A minibinder against a Pseudomonas DUF3077 domain-containing protein

The surface that the binder covers on this target, a DUF3077 domain-containing protein from Pseudomonas, is part helix and part loop, with nonpolar, polar and charged side chains. The binder has 65 residues in three helices and meets it mainly through the first and third. Every structure and effect on binding described here comes from computational prediction rather than measurement.

Target sequence: MNLQSNTTTLGNTAFAQCGHPSQMLFRLSANVPLTDALEHASNLLSYATRMSLLATHGDGAEDCAMAAHYLSEMGKAVIDDVTTALLRVEAGHDQ

Starting binder sequence: SSALMRGIRLMVKLKQAKDNKEAREKIIKEMEEFIEKYKDSEDEDIKIVVEIAKILKELYEAANS

The two are predicted to dock like this:
């Protein structure tokens, strides 16, 4: 039994809030559960942590550092989008 | 390893592909090939890069469907 029908996104999670040269390059699909979106963010940040560690260990360090930075930006963007969705619910905007 | 670095560079290149849709689609196809080739890898770092590629592909497709 899947309970996701009670915890879904509006379908625009991570859209325009990513806010940089490719603002619409990535987004979560419509009706994605917020818990799945947060799991993606958690995974992206965990992977950024691993890339940061690899960046201290020699060959490919610059690429690993760039990947860590990129993954961190994406993780933050996903969290910001989820937060925005939750705040809109609290402001009385029907979801 | 060269496989690990190839995977890492794919994600960097996707970020750097500006409005060049042809380049973005080529990189996404390469990511699909990377995922398929290394899906059963036991190397922990390669497994991480495979999972990153899956997430990026999913997010890209949602934005471009």

Each mutant is compared with the working design, the best up to that point. Residues belong to the binder unless marked as the target's.

1. The mutant carrying L4I and V12W in helix 1, with A62Y and A63H in helix 3, is predicted to bind less tightly than the working design. Originally, V12 rests against target M66 and A67, both alanines lie against target R27, and L4 grazes target L54. The mutant cannot be placed reliably on the target. Large rings may crowd sites that held small side chains, but no single swap can be blamed, and all are dropped.

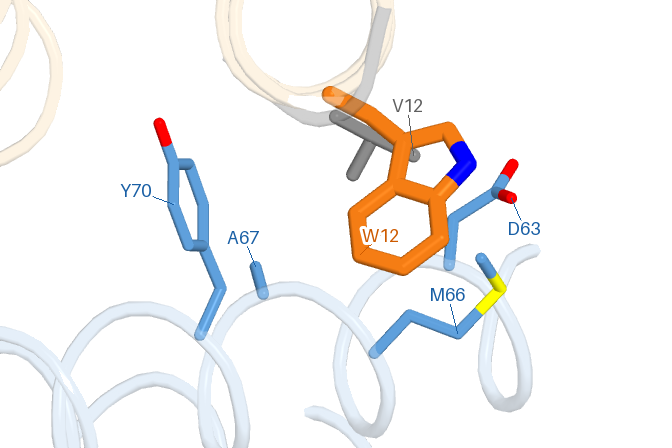
V12W laid onto the earlier pose near target D63, M66, A67 and Y70, with the old side chain gray, the new one orange and target residues blue. The close-ups each come from a single predicted structure, whose polar contacts are dashed; the description keeps to bonds found in a majority of the models.

2. With L4S, predicted binding worsens. L4 makes only glancing contact with target L54, and the mutant has no dependable bound position, so the contacts do not explain the loss. Serine may weaken helix 1, since it is less hydrophobic than leucine and a poorer helix former. L4 stays.

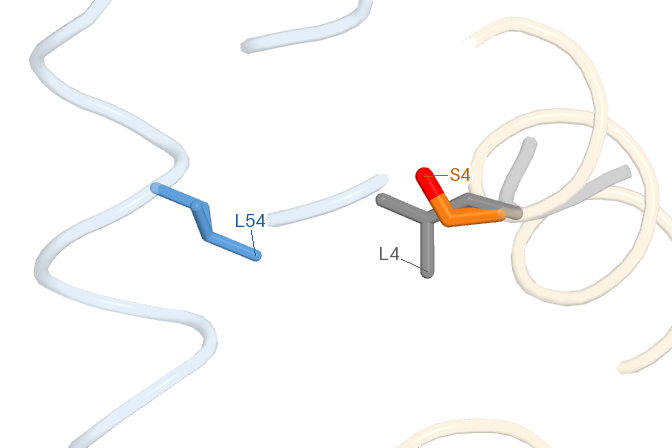
L4S beside target L54.

3. L59W is of interest because it improves predicted binding. The leucine, in helix 3, touches target F26 and shares a backbone hydrogen bond with target R27. Tryptophan keeps both and also reaches target F15, L28, L44, M74 and V78. Its broad ring appears to fill a hydrophobic hollow between the target's loop and helices. Nearby, E58 gains a hydrogen bond to target S29, while A62 stops packing against target R27. L59W enters the working design.

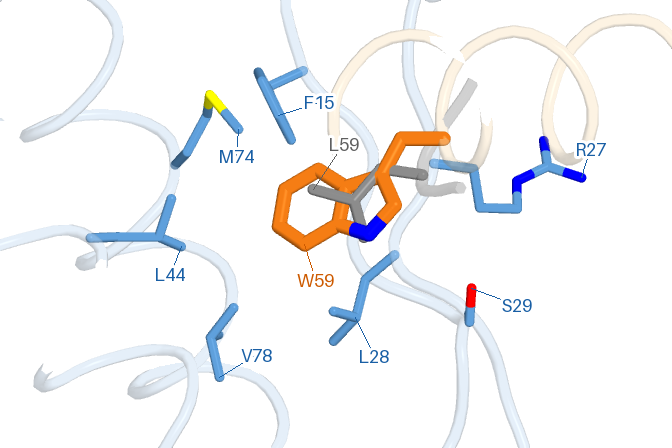
L59W among target F15, R27, L28, S29, L44, M74 and V78.

4. The expected effect of L56K on affinity is severely detrimental. L56 sits one turn from W59, against target F26 and M74, and with lysine there no credible complex emerges. The likely cause is the cost of burying a charge among nonpolar groups that cannot replace its water. The leucine is retained.

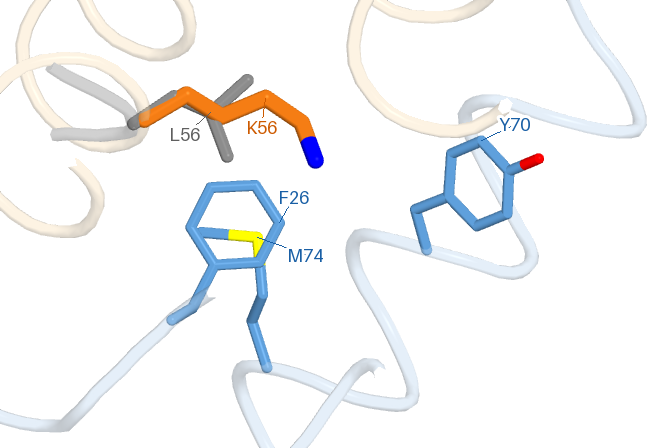
L56K laid onto the earlier pose, with target F26, Y70 and M74.

5. The complex between the target and the D45W mutant is computed to be weaker than that of the working design. D45, early in helix 3, forms a salt bridge with target R50. Tryptophan cannot supply the negative charge and adds considerable bulk. Either could account for the loss, though the mutant's placement is too uncertain to tell. The swap is discarded.

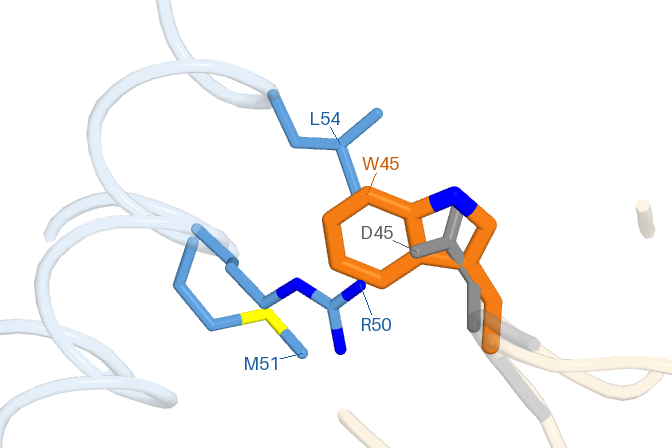
D45W near target R50, M51 and L54.

6. Modelled binding holds with E58N. The shorter side chain gives up the hydrogen bond from helix 3 to target S29, and the backbone bond between W59 and target R27 also disappears. These bonds may be worth little on balance, as is common where water competes for the same groups. The working design keeps E58.

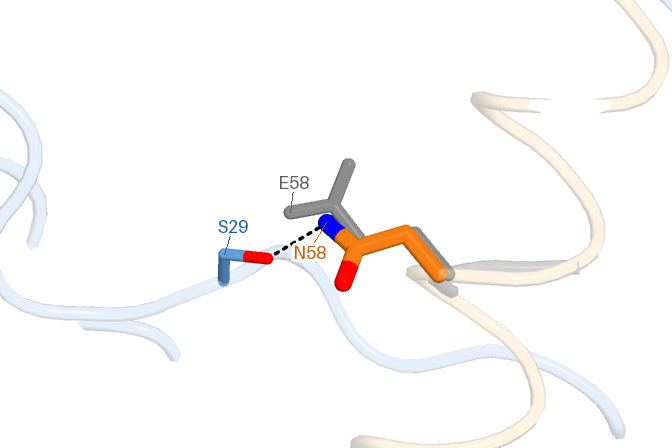
E58N beside target S29.

7. M5K is worth a look because it leaves predicted binding about where it was. The methionine, in helix 1, lies against target G60 and C64, whereas lysine forms a salt bridge with target D59. Elsewhere, K18 gains contact with target C18. An ion pair seems a roughly even trade for the nonpolar packing, and the swap is not adopted.

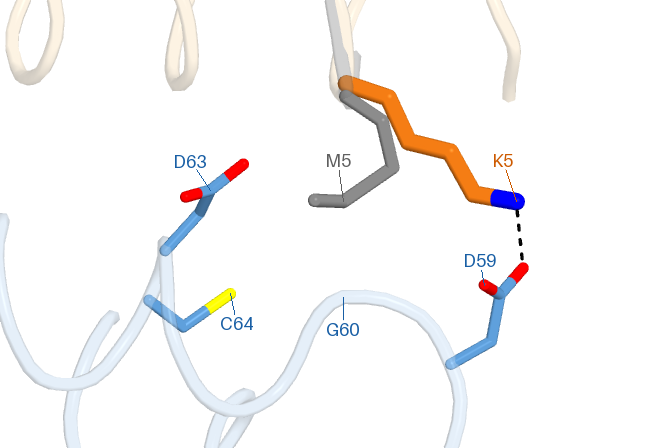
M5K with target D59, G60, D63 and C64.

8. For I8Y, D45Y, I48W and A63L together, the predicted effect on affinity is strongly detrimental. In the working design, I8 meets target M51, D63 and C64, D45 pairs with target R50, I48 leans on target Y47 and R50, and A63 touches target F26 and R27. Every swap adds bulk, and the mutant finds no convincing fit. Crowding and the missing salt bridge are plausible causes that cannot be separated here. None is kept.

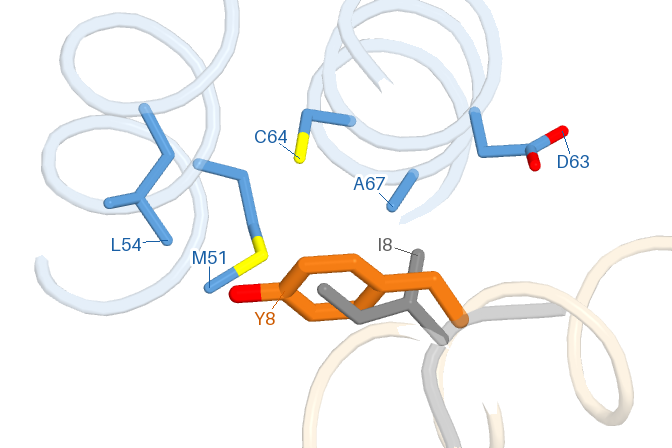
I8Y laid onto the earlier pose, with target M51, L54, D63, C64 and A67.

9. The W59F mutant is expected to bind the target less tightly than the working design. Phenylalanine preserves the backbone bond and most of tryptophan's neighbors, but falls short of target V78. Since leucine also does worse than tryptophan, the hollow seems to reward reach as well as hydrophobicity. W59 remains.

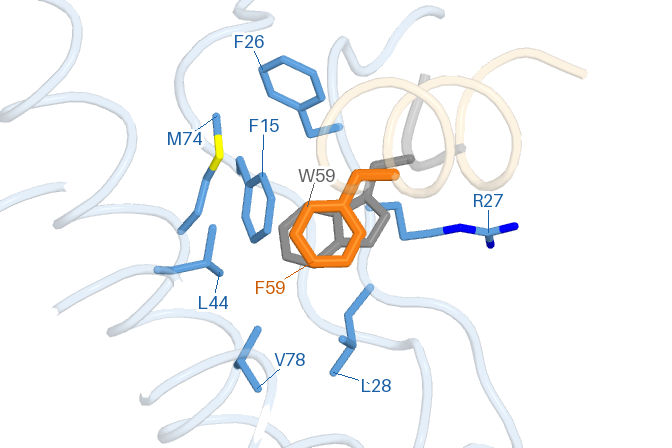
W59F among target F15, F26, R27, L28, L44, M74 and V78.

10. With K15F, predicted binding improves greatly. The lysine, in helix 1, lies along target Y70 and forms a salt bridge with target E73. Phenylalanine forfeits that bridge, keeps target Y70 and adds target F15, A16, F26 and M74. M11 and V12 also settle against target L71 and A67, respectively. The new ring shares partners with W59, so the two probably build one continuous hydrophobic cluster, worth more than the ion pair. K15F is carried forward.

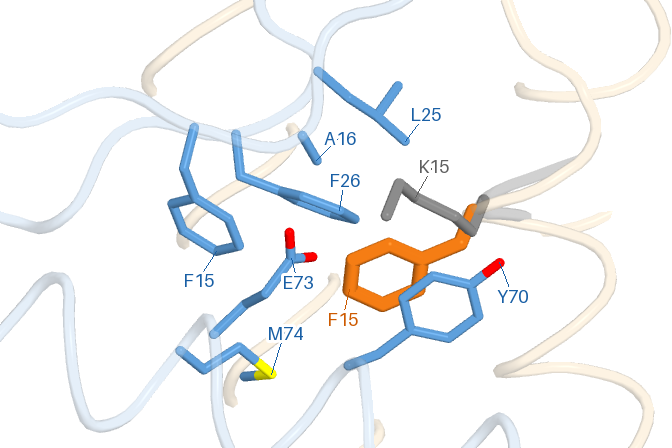
Binder swap K15F with target F15, A16, L25, F26, Y70, E73 and M74.

11. K18I merits attention because it hardly moves computed binding. Lysine and isoleucine alike only brush target C18 from the loop after helix 1. Added hydrophobicity presumably earns nothing unless it is buried against a partner. The working design is unchanged.

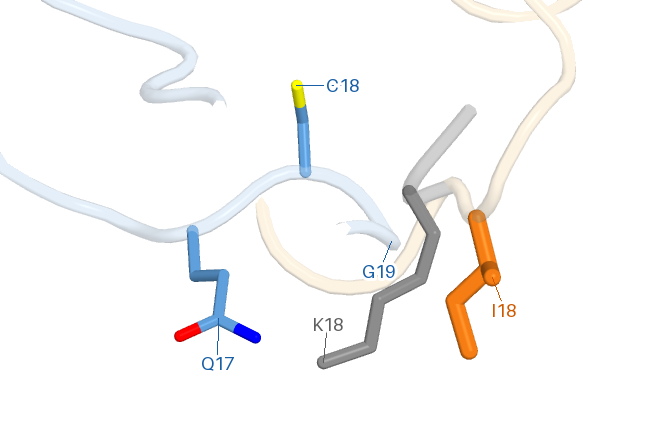
K18I near target Q17, C18 and G19.

12. The expected effect on affinity of K18R, I27T, V49I and A62N is beneficial. R18 reaches beyond the lysine's faint contact, hydrogen bonding to the backbone of target Q17 and lying against target C18 and L25. Where alanine simply rested on target R27, N62 adds hydrogen bonds with target R27 and S29. I49 newly touches target Y47, while position 27, in helix 2, has no steady target contact before or after. Elsewhere, V12 meets target Y70, D19 bonds to the backbone of target G19, and D45 bonds to target Y47, although M5 leaves target G60 and C64, and I8 leaves target D63. Satisfying the target loop's polar groups may explain the gain, but the credit belongs to the set, and all four swaps are kept.

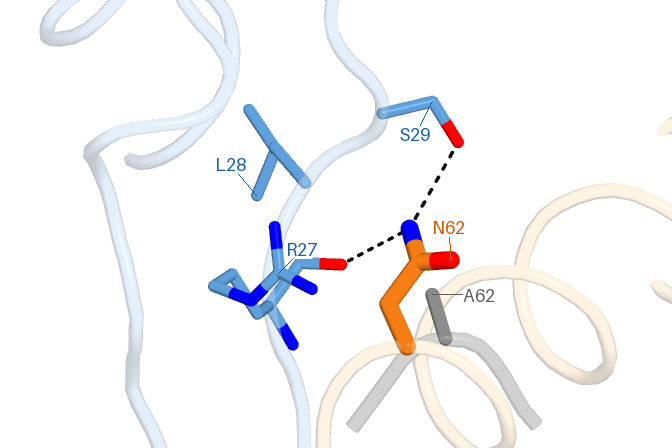
A62N with target R27, L28 and S29.

13. The I49T mutant is predicted to bind about as tightly as the working design. Threonine, in helix 3, replaces packing against target Y47 with a hydrogen bond, while D45 loses its own bond to that tyrosine. M5 and R9 pick up contacts with target C64 and D63, respectively. The exchanges apparently cancel, and I49 stays.

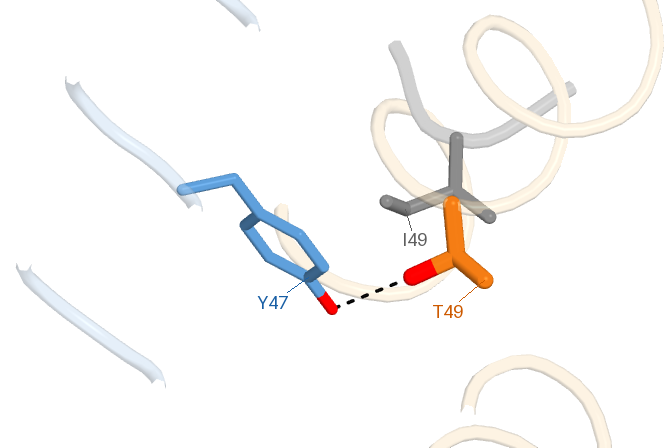
I49T beside target Y47.

14. With F15L in the binder, modelled binding worsens sharply. Leucine still meets target F26 and Y70 but misses target F15, A16 and M74, and V12 loses contact with target Y70. Being nonpolar does not appear to be enough: the site probably needs the length and flat face of a ring. The phenylalanine is retained.

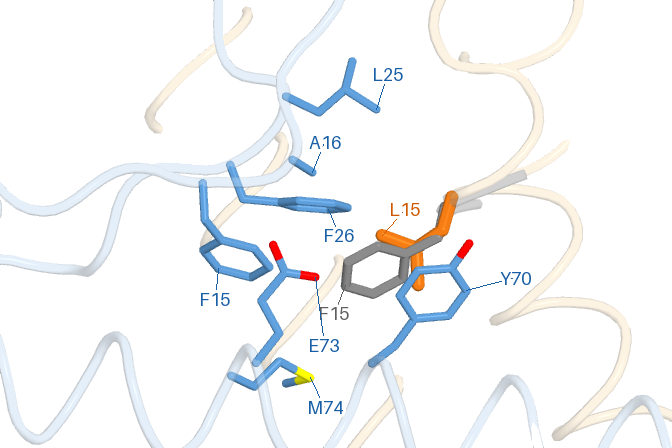
Binder swap F15L with target F15, A16, L25, F26, Y70, E73 and M74.

15. A53V is worth a look because it strengthens predicted binding. Neither side chain makes lasting contact with the target, and the only gain is between neighboring I52 and target N43. The contacts explain little, though valine may adjust how helix 3 sits against the rest of the binder. A53V joins the working design.

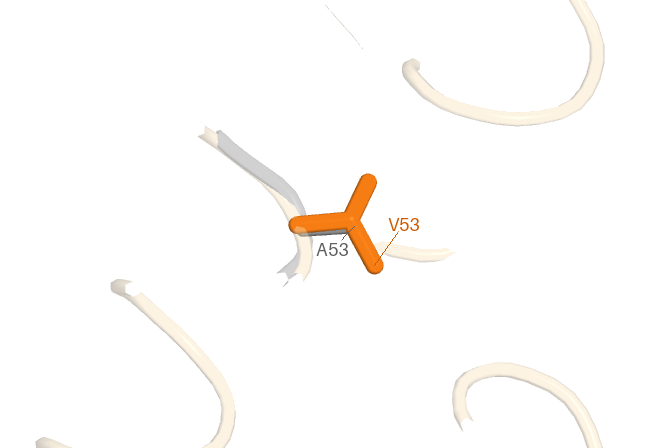
A53V, with no target residue close enough to be drawn.

16. For L4E, V12L, F15K and A63Y together, the computed effect on affinity is heavily detrimental. E4 adds a hydrogen bond to target Y47 and a salt bridge to target R50, L12 trades target Y70 for target D63, and Y63 spreads over target M24 to R27. However, K15 withdraws from the hydrophobic cluster to pair with target E73, and R18 loses its hold on target Q17, C18 and L25. The single swaps at position 15 make the missing ring the leading suspect, though this mutant does not isolate it. The set is dropped.

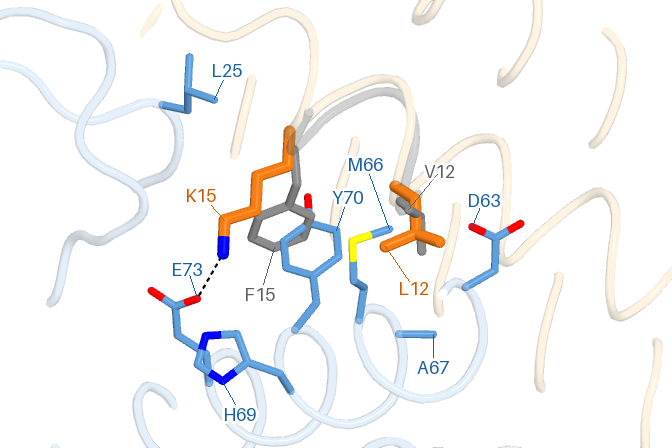
F15K and V12L with target L25, D63, M66, A67, H69, Y70 and E73.

17. The complex with the I55A mutant is expected to be about as tight as that of the working design. I55, in helix 3, rests against target H40, which alanine scarcely reaches, and R18 also slips off target C18. Both contacts seem to contribute little. I55 is left in place.

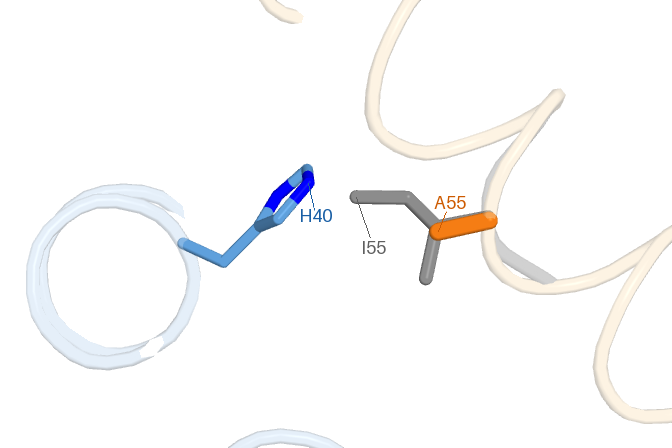
I55A beside target H40.

The best design overall is mutant 15, which carries K15F, K18R, I27T, V49I, A53V, L59W and A62N. It is predicted to bind far better than the starting design, and its interface is modelled with confidence.

Final binder sequence: SSALMRGIRLMVKLFQARDNKEAREKTIKEMEEFIEKYKDSEDEDIKIIVEIVKILKEWYENANS

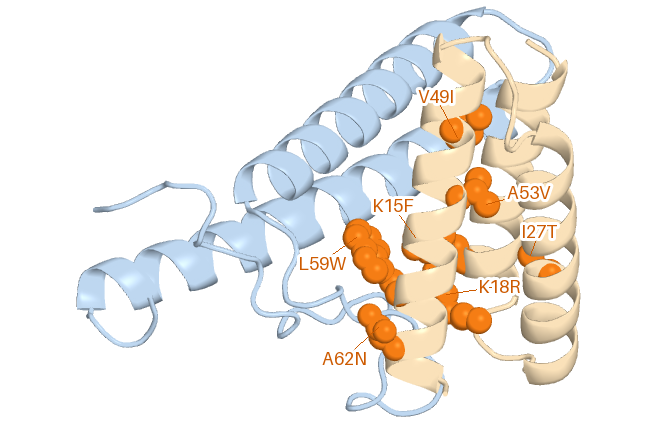
The whole final complex, with the target pale blue, the binder pale orange and side chains that differ from the start as orange spheres.

Above all, the predictions favor large aromatic side chains on the patch around target F15, F26 and M74: phenylalanine at binder position 15 and tryptophan at 59, with nonpolar L56 alongside. They also favor keeping leucine at 4 and aspartate at 45, opposite target R50, and placing valine at 53. Arginine at 18 and asparagine at 62 offer hydrogen bonds to the target's loop, although their benefit is seen only within a group of swaps. Positions 5, 18, 49, 55 and 58 each tolerate the single swap tried. The predictions argue against smaller side chains at 15 or 59, lysine at 15 or 56, serine at 4, a bulky ring at 45, and enlarging several already packed positions at once.